# Reading a nanobody interface on a Steinernema USP8 dimerisation domain

The surface covered by this nanobody is built mostly from helices, with nonpolar and aromatic side chains lying among charged ones. It belongs to a USP8 dimerisation domain-containing protein from Steinernema. None of these nanobodies has been made or assayed, so every structure and outcome is a computed prediction.

Target sequence: MNSDVLIVLNPKVRFEQLVAKSTVNVQLHPSMPLMRLIDALCLMKRLYEEYFEARNLEYAYMYGMRILSVSKAVVSRQDYCSSMTHIIENKILSKEFYAQMEQIRDAINHTYAKEAELLSKNMQERREQLLSATVSPESEHA

Starting nanobody: QVQLVESGGGLVQAEGSLRLSCLVSGDSFWSFSEGWYRQAPGKQREFVARISILGVPDYADSVRGRFTISKDNSKKTLYLQMGSLQPEDTAVYYCRLGYAYVYWGQGTQVTVSS

Predicted structure:
């Protein structure tokens, strides 16, 4: 049984791997202009929305988590002005965005659980077919 | 492994005040949304308050102006200051951490007598 099949059979491990791909330890250089970080957030938000609309939920999740991570770094900057909170909240980290992220996480975990059940069922049926083939000669070509 | 322990619940008279605490233990590096929910007997669990990574609080309409959410990162503790309590606020209160994983506390009972 290869590693890809083992991961699909375990929805928790599969989701942990998605989280790991979505959380990048990005060292933001302290001298990087704050406006470049905000421009990057706006670009990531557009990509997030495109993936979300296309129902590519894994990529939407990945970009959504990157938006959260970069936003956390932005608000931690010493040159961050509290007046900028309004702009980021309205354009990037809206209540709609947080609600969508909750929906995306739940949908991915639901899909992973269903795919694990289907794969497990298909593997059991194939195992039973192979056992029938070793008992019945006419099935040995299956 | 993340654990959430609520405290501060109890019995209080109407118009009284309580302060709930939620101590977060374990690695919560990827927590981006922290909040409080409550569940009264026979009802669905409902949102009470949350605080964003921007430090912006959000409240359910039923508690706005009476409750205040805050956190102390150095103590890894989330707070809910509840004032002007009414019998309708009687519920089990849960703290929640979201993204990437969802963690719930065990709940703490708040009972408001008339």
């Amino acid at each position: 049984m290869n590693s890809d099949v083992l991961i699909v059979l375990n929805p928790k491990v599969r989701f942990e791997q998605l989280v790991a791909k979505s959380t990048v330890n990005v060292q933001l250089h302290p001298s990087m202009p704050l406006m470049r970080l905000i421009d990057a957030l706006c670009l990531m938000k557009r990509l997030y929305e495109e993936y979300f609309e296309a129902r590519n939920l894994e990529y939407a999740y990945m970009y959504g988590m990157r938006i959260l991570s970069v936003s956390k770094a932005v608000v931690s900057r010493q040159d961050y002005c509290s007046s900028m909170t309004h702009i980021i909240e309205n354009k990037i980290l809206s209540k709609e965005f947080y609600a969508q992220m909750e929906q995306i996480r739940d949908a991915i975990n639901h899909t992973y659980a269903k795919e694990a059940e289907l794969l497990s069922k298909n593997m059991q049926e194939r195992r039973e077919q192979l056992l029938s083939a070793t008992v019945s000669p006419e099935s040995e070509h299956a | 492994q993340v654990q959430l322990v609520e405290s501060g619940g109890g019995l209080v008279q109407a118009e009284g005040s309580l302060r709930l605490s939620c101590l977060v233990s374990g690695d919560s590096f990827w927590s981006f949304s922290e909040g409080w929910y409550r569940q009264a007997p026979g009802k669905q669990r409902e949102f009470v308050a949350r605080i964003s990574i921007l430090g912006v609080p959000d409240y359910a309409d039923s508690v706005r102006g009476r409750f205040t959410i805050s956190k102390d990162n150095s103590k890894k503790t989330l707070y809910l200051q509840m004032g002007s309590l009414q019998p309708e606020d009687t519920a089990v209160y849960y703290c929640r951490l979201g993204y990437a994983y969802v963690y719930w506390g065990q709940g703490t009972q708040v009972t408001v007598s008339s």

Residues are numbered sequentially along each chain, without an antibody numbering scheme. In the starting model, the binder's CDR1 loop lays F32 across the target's M65, L68, S69 and K72. CDR2 brings I53 and L54 to a patch around the target's L93, while CDR3 stretches from the target's Y98 and E102 to its F15, E16 and V19. Each variant adds one mutation to the running best, initially the starting nanobody, and is compared with it.

## The CDR2 and CDR3 loops

With L54F in CDR2, predicted affinity falls sharply. The binder's leucine nestles among the target's T85, I88, E89 and L93, whereas the phenylalanine variant yields no reliable binding arrangement. Both residues are hydrophobic, so the likely issue is shape: a rigid, flat ring may not fit where a branched side chain does. Leucine stays.

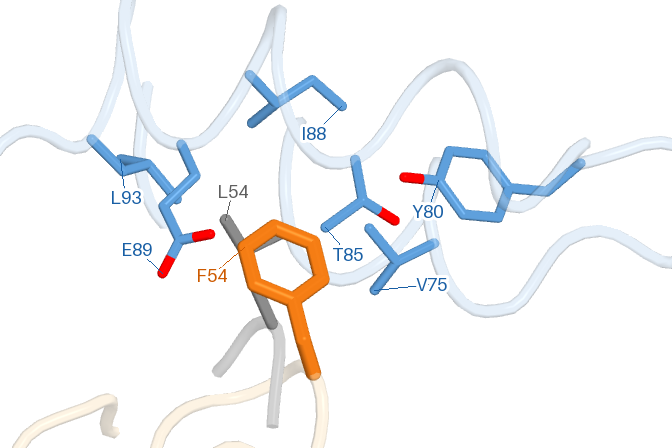
L54F near the target's T85, I88, E89 and L93, with the old side chain in gray, the new one in orange and target residues in blue. Here and below, any dashes link polar atoms that lie close in one sampled model; only those that persist from model to model count as bonds in the text.

The CDR3 mutation A100F also ranks far lower. Alanine touches the target's V19 with only a methyl group, and with phenylalanine the calculation cannot settle on a complex. A small residue does not always have spare room beside it, and crowding is a plausible explanation here.

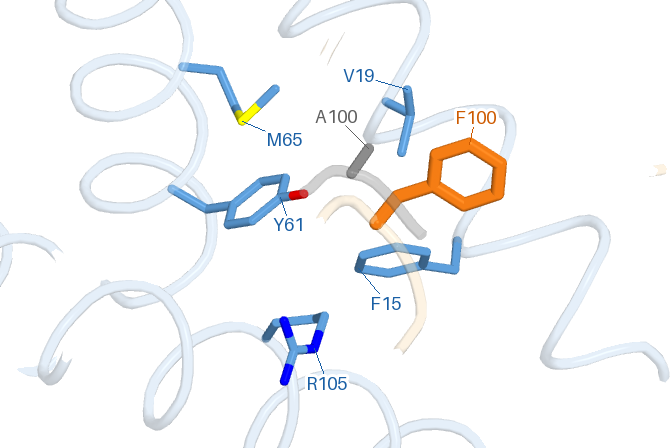
A100F with the target's F15, V19, Y61 and M65.

Y99L, one position earlier, is favored by the calculation and becomes the running best. The binder's tyrosine lies against the target's L68, Y98, M101 and E102 and hydrogen-bonds to the backbone of Y98. Leucine keeps only the packing against M101 and E102, so the contacts alone do not explain the gain. Perhaps a more compact nonpolar side chain lets the neighboring loops settle more comfortably.

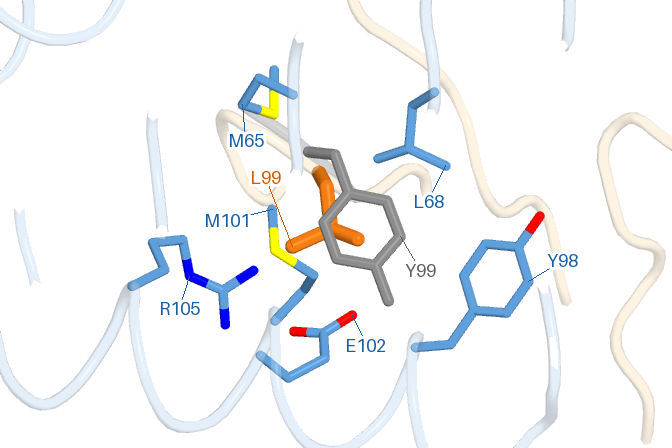
Y99L among the target's L68, Y98, M101 and E102.

## CDR1 and the middle of the site

Predicted affinity drops steeply when S33P is added to this new running best. Proline rests on the target's Y98, just as serine does, but the surroundings change. The binder's S31 loses a backbone hydrogen bond to the target's K72, and F32 leaves the target's M65, although L54 picks up the target's V75. Proline restricts backbone angles and has no amide hydrogen, so it may distort the end of CDR1.

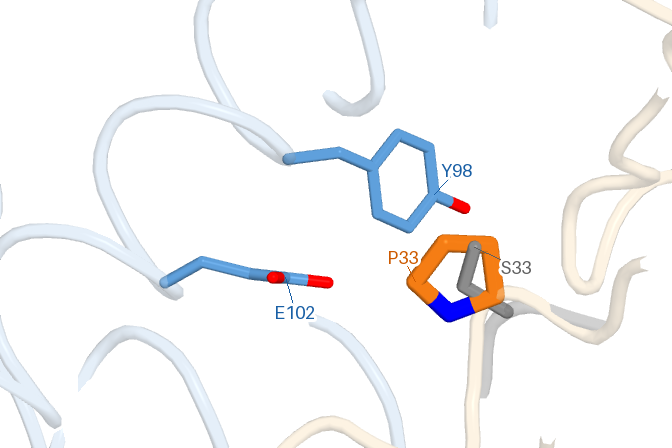
S33P beside the target's Y98 and E102.

L99D in CDR3 is strongly disfavored. Leucine's packing on the target's M101 and E102 gives way to a backbone hydrogen bond with R105, and the whole nanobody shifts. The binder's F32 moves from K72 toward M101 and E102, and S33 hydrogen-bonds to E102, while S31 loses K72 and I53 loses S71. Aspartate removes nonpolar surface and brings a negative charge near a glutamate, and either could be costly.

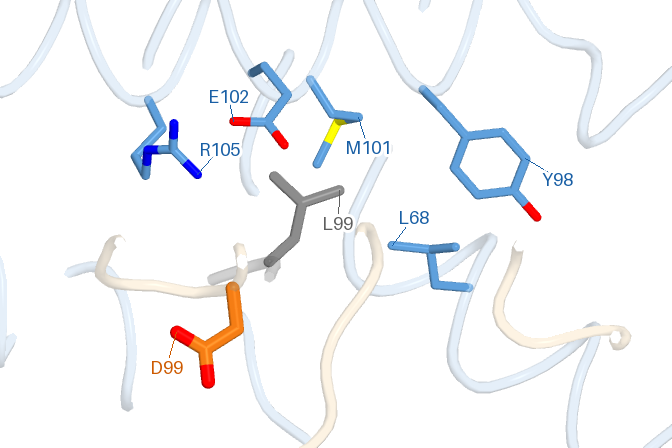
L99D with the target's M101, E102 and R105.

The variant carrying S31D ranks much lower than the running best. The binder's serine hydrogen-bonds to the target's K72 through its backbone, whereas aspartate only grazes that lysine. An acid near a lysine might suggest a salt bridge, but none appears. The change may unsettle the loop, though so small a difference in contacts hardly accounts for the size of the drop.

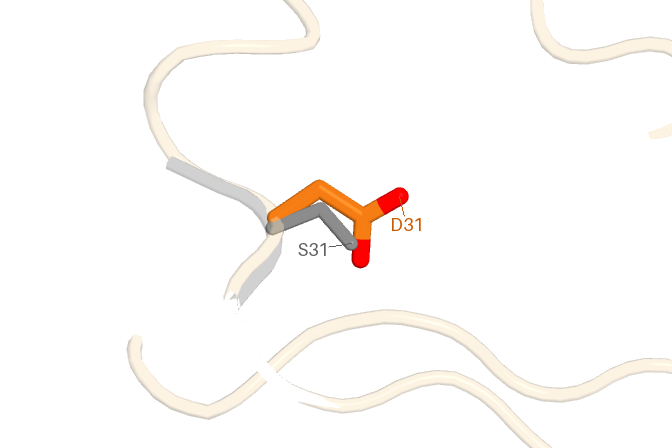
S31D, with no target residue near enough to be drawn.

For L99S, the fall in predicted affinity is again large. Like aspartate, serine gives up the target's M101 and E102 for a backbone hydrogen bond to R105. The binder's S31 and F32 again lose K72, and I53 loses S71, while F32 gains the target's Y98 and M101 and F29 reaches T23. Serine is neutral, so charge repulsion cannot explain both results. The simpler inference is that position 99 needs nonpolar bulk, with leucine fitting better than tyrosine.

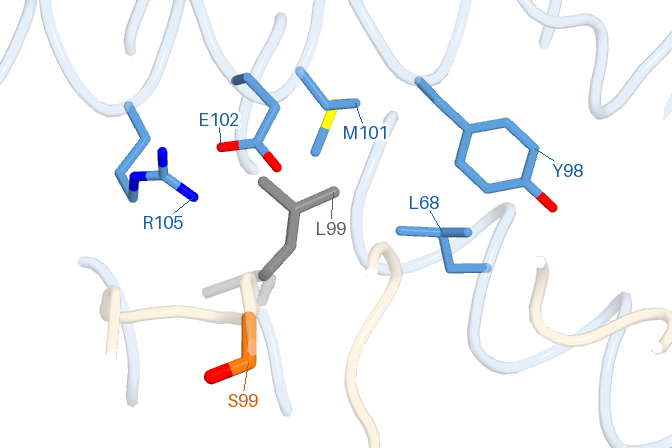
L99S with the target's M101, E102 and R105.

S33G ranks lower, leaving the running best unchanged. Without a side chain, this position has no lasting contact with the target's Y98. The binder's S31 also loses its hydrogen bond to K72, and L54 comes away from T85. Since glycine loosens a backbone and proline constrains it, serine may offer a useful middle course while still reaching the tyrosine.

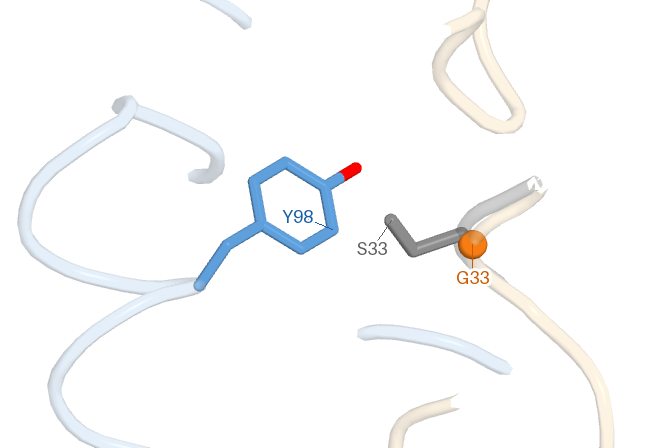
S33G next to the target's Y98.

The calculation disfavors F32L. In the running best, the binder's phenylalanine spans the target's M65, L68 and K72. Leucine retains L68 and touches Y98 instead of the other two, while the binder's L99 takes up contact with M65. The broad ring probably covers this helix face better, including the hydrocarbon stem of the lysine. An aromatic-to-leucine exchange thus has opposite effects at positions 32 and 99.

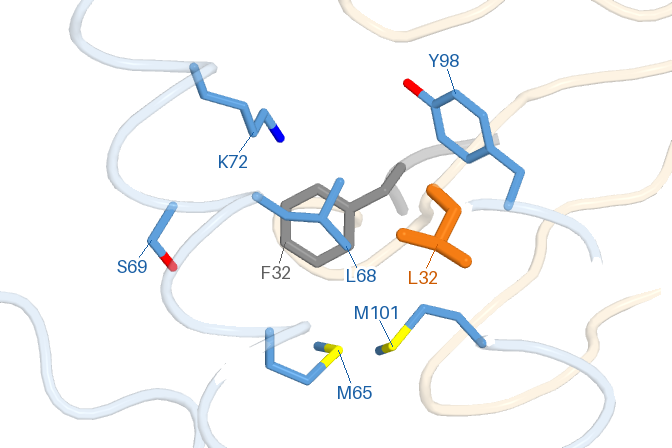
F32L with the target's M65, L68, K72 and Y98.

## The flanks near the target's E89 and V19

V56Y in CDR2 lowers predicted affinity. Valine sits against the target's E89, and tyrosine extends this contact to T85. Meanwhile, the binder's L54 loses T85 and meets V75. The ring may therefore be displacing a well-seated neighbor, which is why a new contact should be read together with the changes around it.

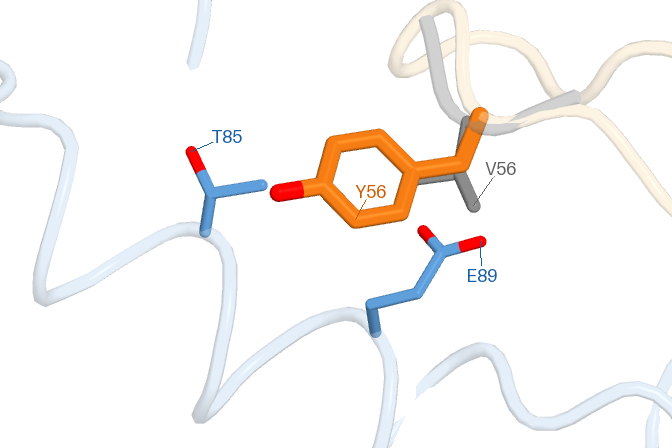
V56Y near the target's T85 and E89.

With A100P in CDR3, predicted affinity rises, and the running best now carries both Y99L and A100P. Proline preserves alanine's contact with the target's V19, adds packing on M65 and accepts a backbone hydrogen bond from Y61. The binder's G98 also gains a backbone hydrogen bond to the target's R105. The compact ring plausibly fills the available space and holds the loop in a suitable shape. The bond between the binder's S31 and K72 disappears, so its loss alone is unlikely to explain the earlier drops.

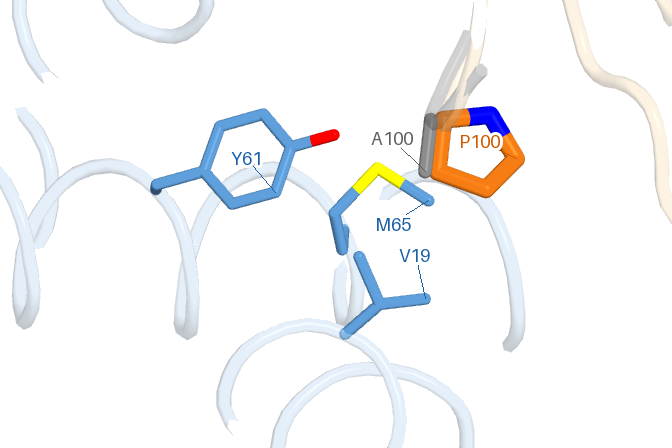
A100P with the target's V19, Y61 and M65.

Y101R ranks below this double mutant. The binder's tyrosine covers the target's F15, E16 and V19. Arginine stays against E16 and forms a salt bridge with it but abandons both hydrophobic partners, while the binder's P100 gains the target's T23. Water competes for charged groups at a protein surface, so the ion pair probably does not repay the lost aromatic packing.

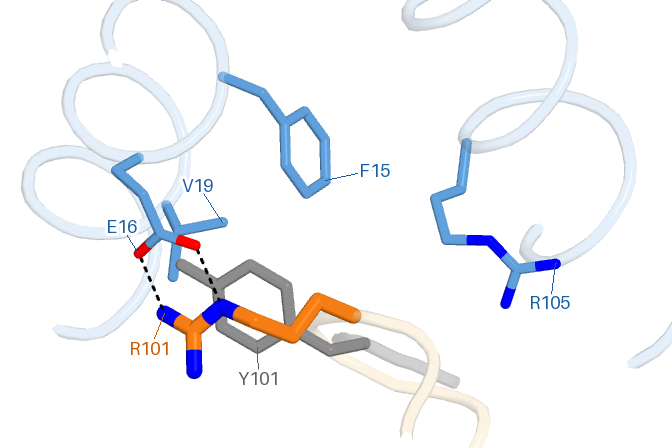
Y101R beside the target's F15, E16 and V19.

P100F is heavily disfavored by the calculation. Proline engages the target's V19, M65 and Y61, but with phenylalanine no trustworthy placement of the nanobody emerges. The same residue has now had this effect with either tyrosine or leucine at position 99, which strengthens the inference that space at position 100 is limited. Proline is retained.

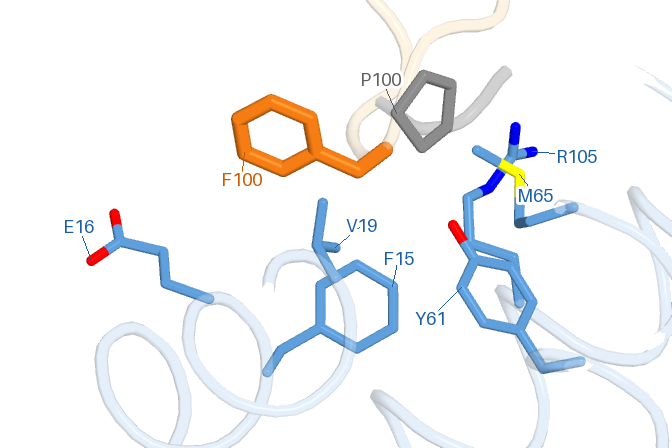
P100F with the target's F15, V19, Y61 and M65.

## Around the target's Y98 and E102

Predicted affinity falls with the binder mutation G98R. Arginine keeps glycine's backbone hydrogen bond to the target's R105 and adds packing and a salt bridge with E102. The binder's S31 regains K72, and its S33 and L99 touch the target's Y98. These gains do not explain the lower rank. Possibly the loop needs glycine's backbone freedom, or another positive charge is unwelcome near the binder's R96 and the target's R105.

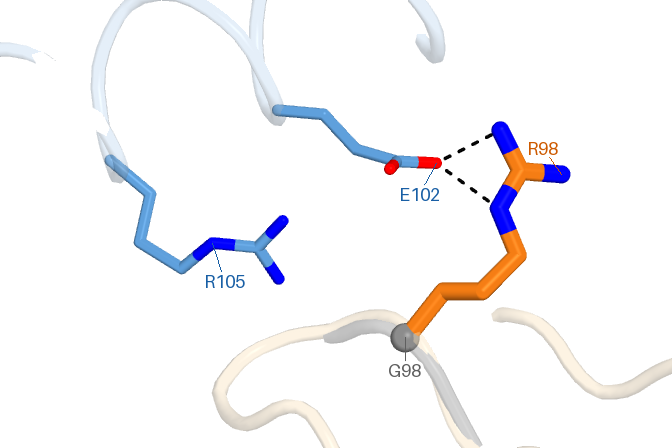
G98R near the target's E102 and R105.

S52T in CDR2 ranks about level with the running best and is not carried forward. Serine and threonine both rest against the target's Y98. The extra methyl group appears to be accommodated without finding anything useful to do.

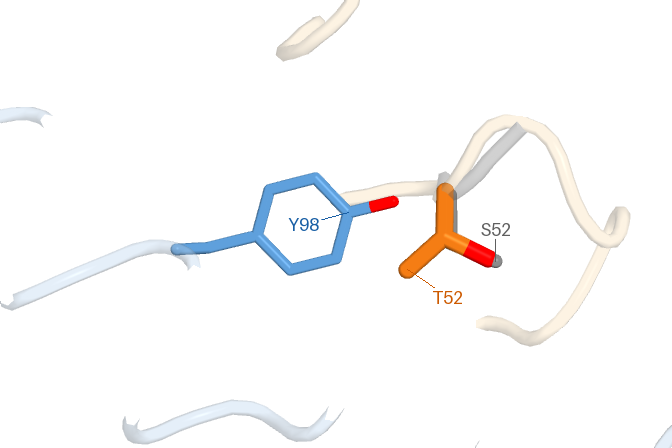
S52T beside the target's Y98.

## The whole interface

The best design overall carries Y99L and A100P, adjacent mutations in CDR3. It ranks far higher than the starting nanobody, and its interface is predicted with confidence.

Final nanobody: QVQLVESGGGLVQAEGSLRLSCLVSGDSFWSFSEGWYRQAPGKQREFVARISILGVPDYADSVRGRFTISKDNSKKTLYLQMGSLQPEDTAVYYCRLGLPYVYWGQGTQVTVSS

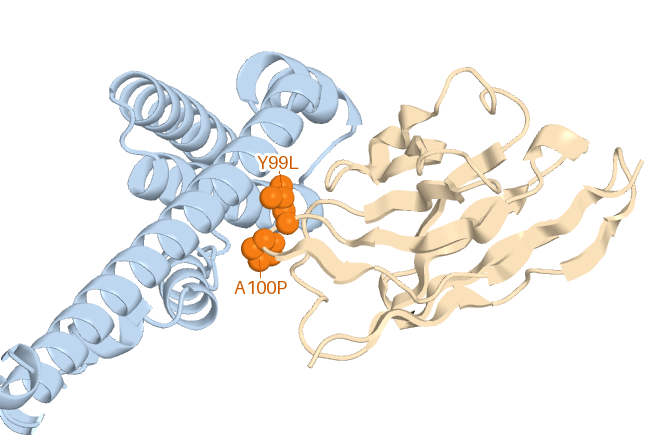
The final complex, with the target in pale blue, the binder in pale orange and the side chains of Y99L and A100P as orange spheres.

## What this target wants from a binder

The predictions favor closely fitted nonpolar side chains. In CDR3, that means leucine at 99 against the target's M101 and E102, a compact proline at 100 against V19 and M65, and an aromatic residue at 101 over F15 and V19. Glycine is preferred to arginine at binder position 98.

In CDR1, the calculation favors phenylalanine at 32 across the target's M65, L68 and K72, flanked by serines. In CDR2, it favors leucine at 54 and valine at 56 near the target's E89, and accepts serine or threonine at 52. The binder's I53 packs on L68 and L93, while its D58 and R96 form salt bridges with K95 and E102, but no variant tests their contributions.

The predictions argue against large rings at binder positions 54, 56 and 100, small polar or acidic residues at 99, aspartate at 31, and proline or glycine at 33. They also discourage introducing arginine at 98 or 101, even though it forms a salt bridge in both places. On this surface, modelled fit appears to matter more than added contacts.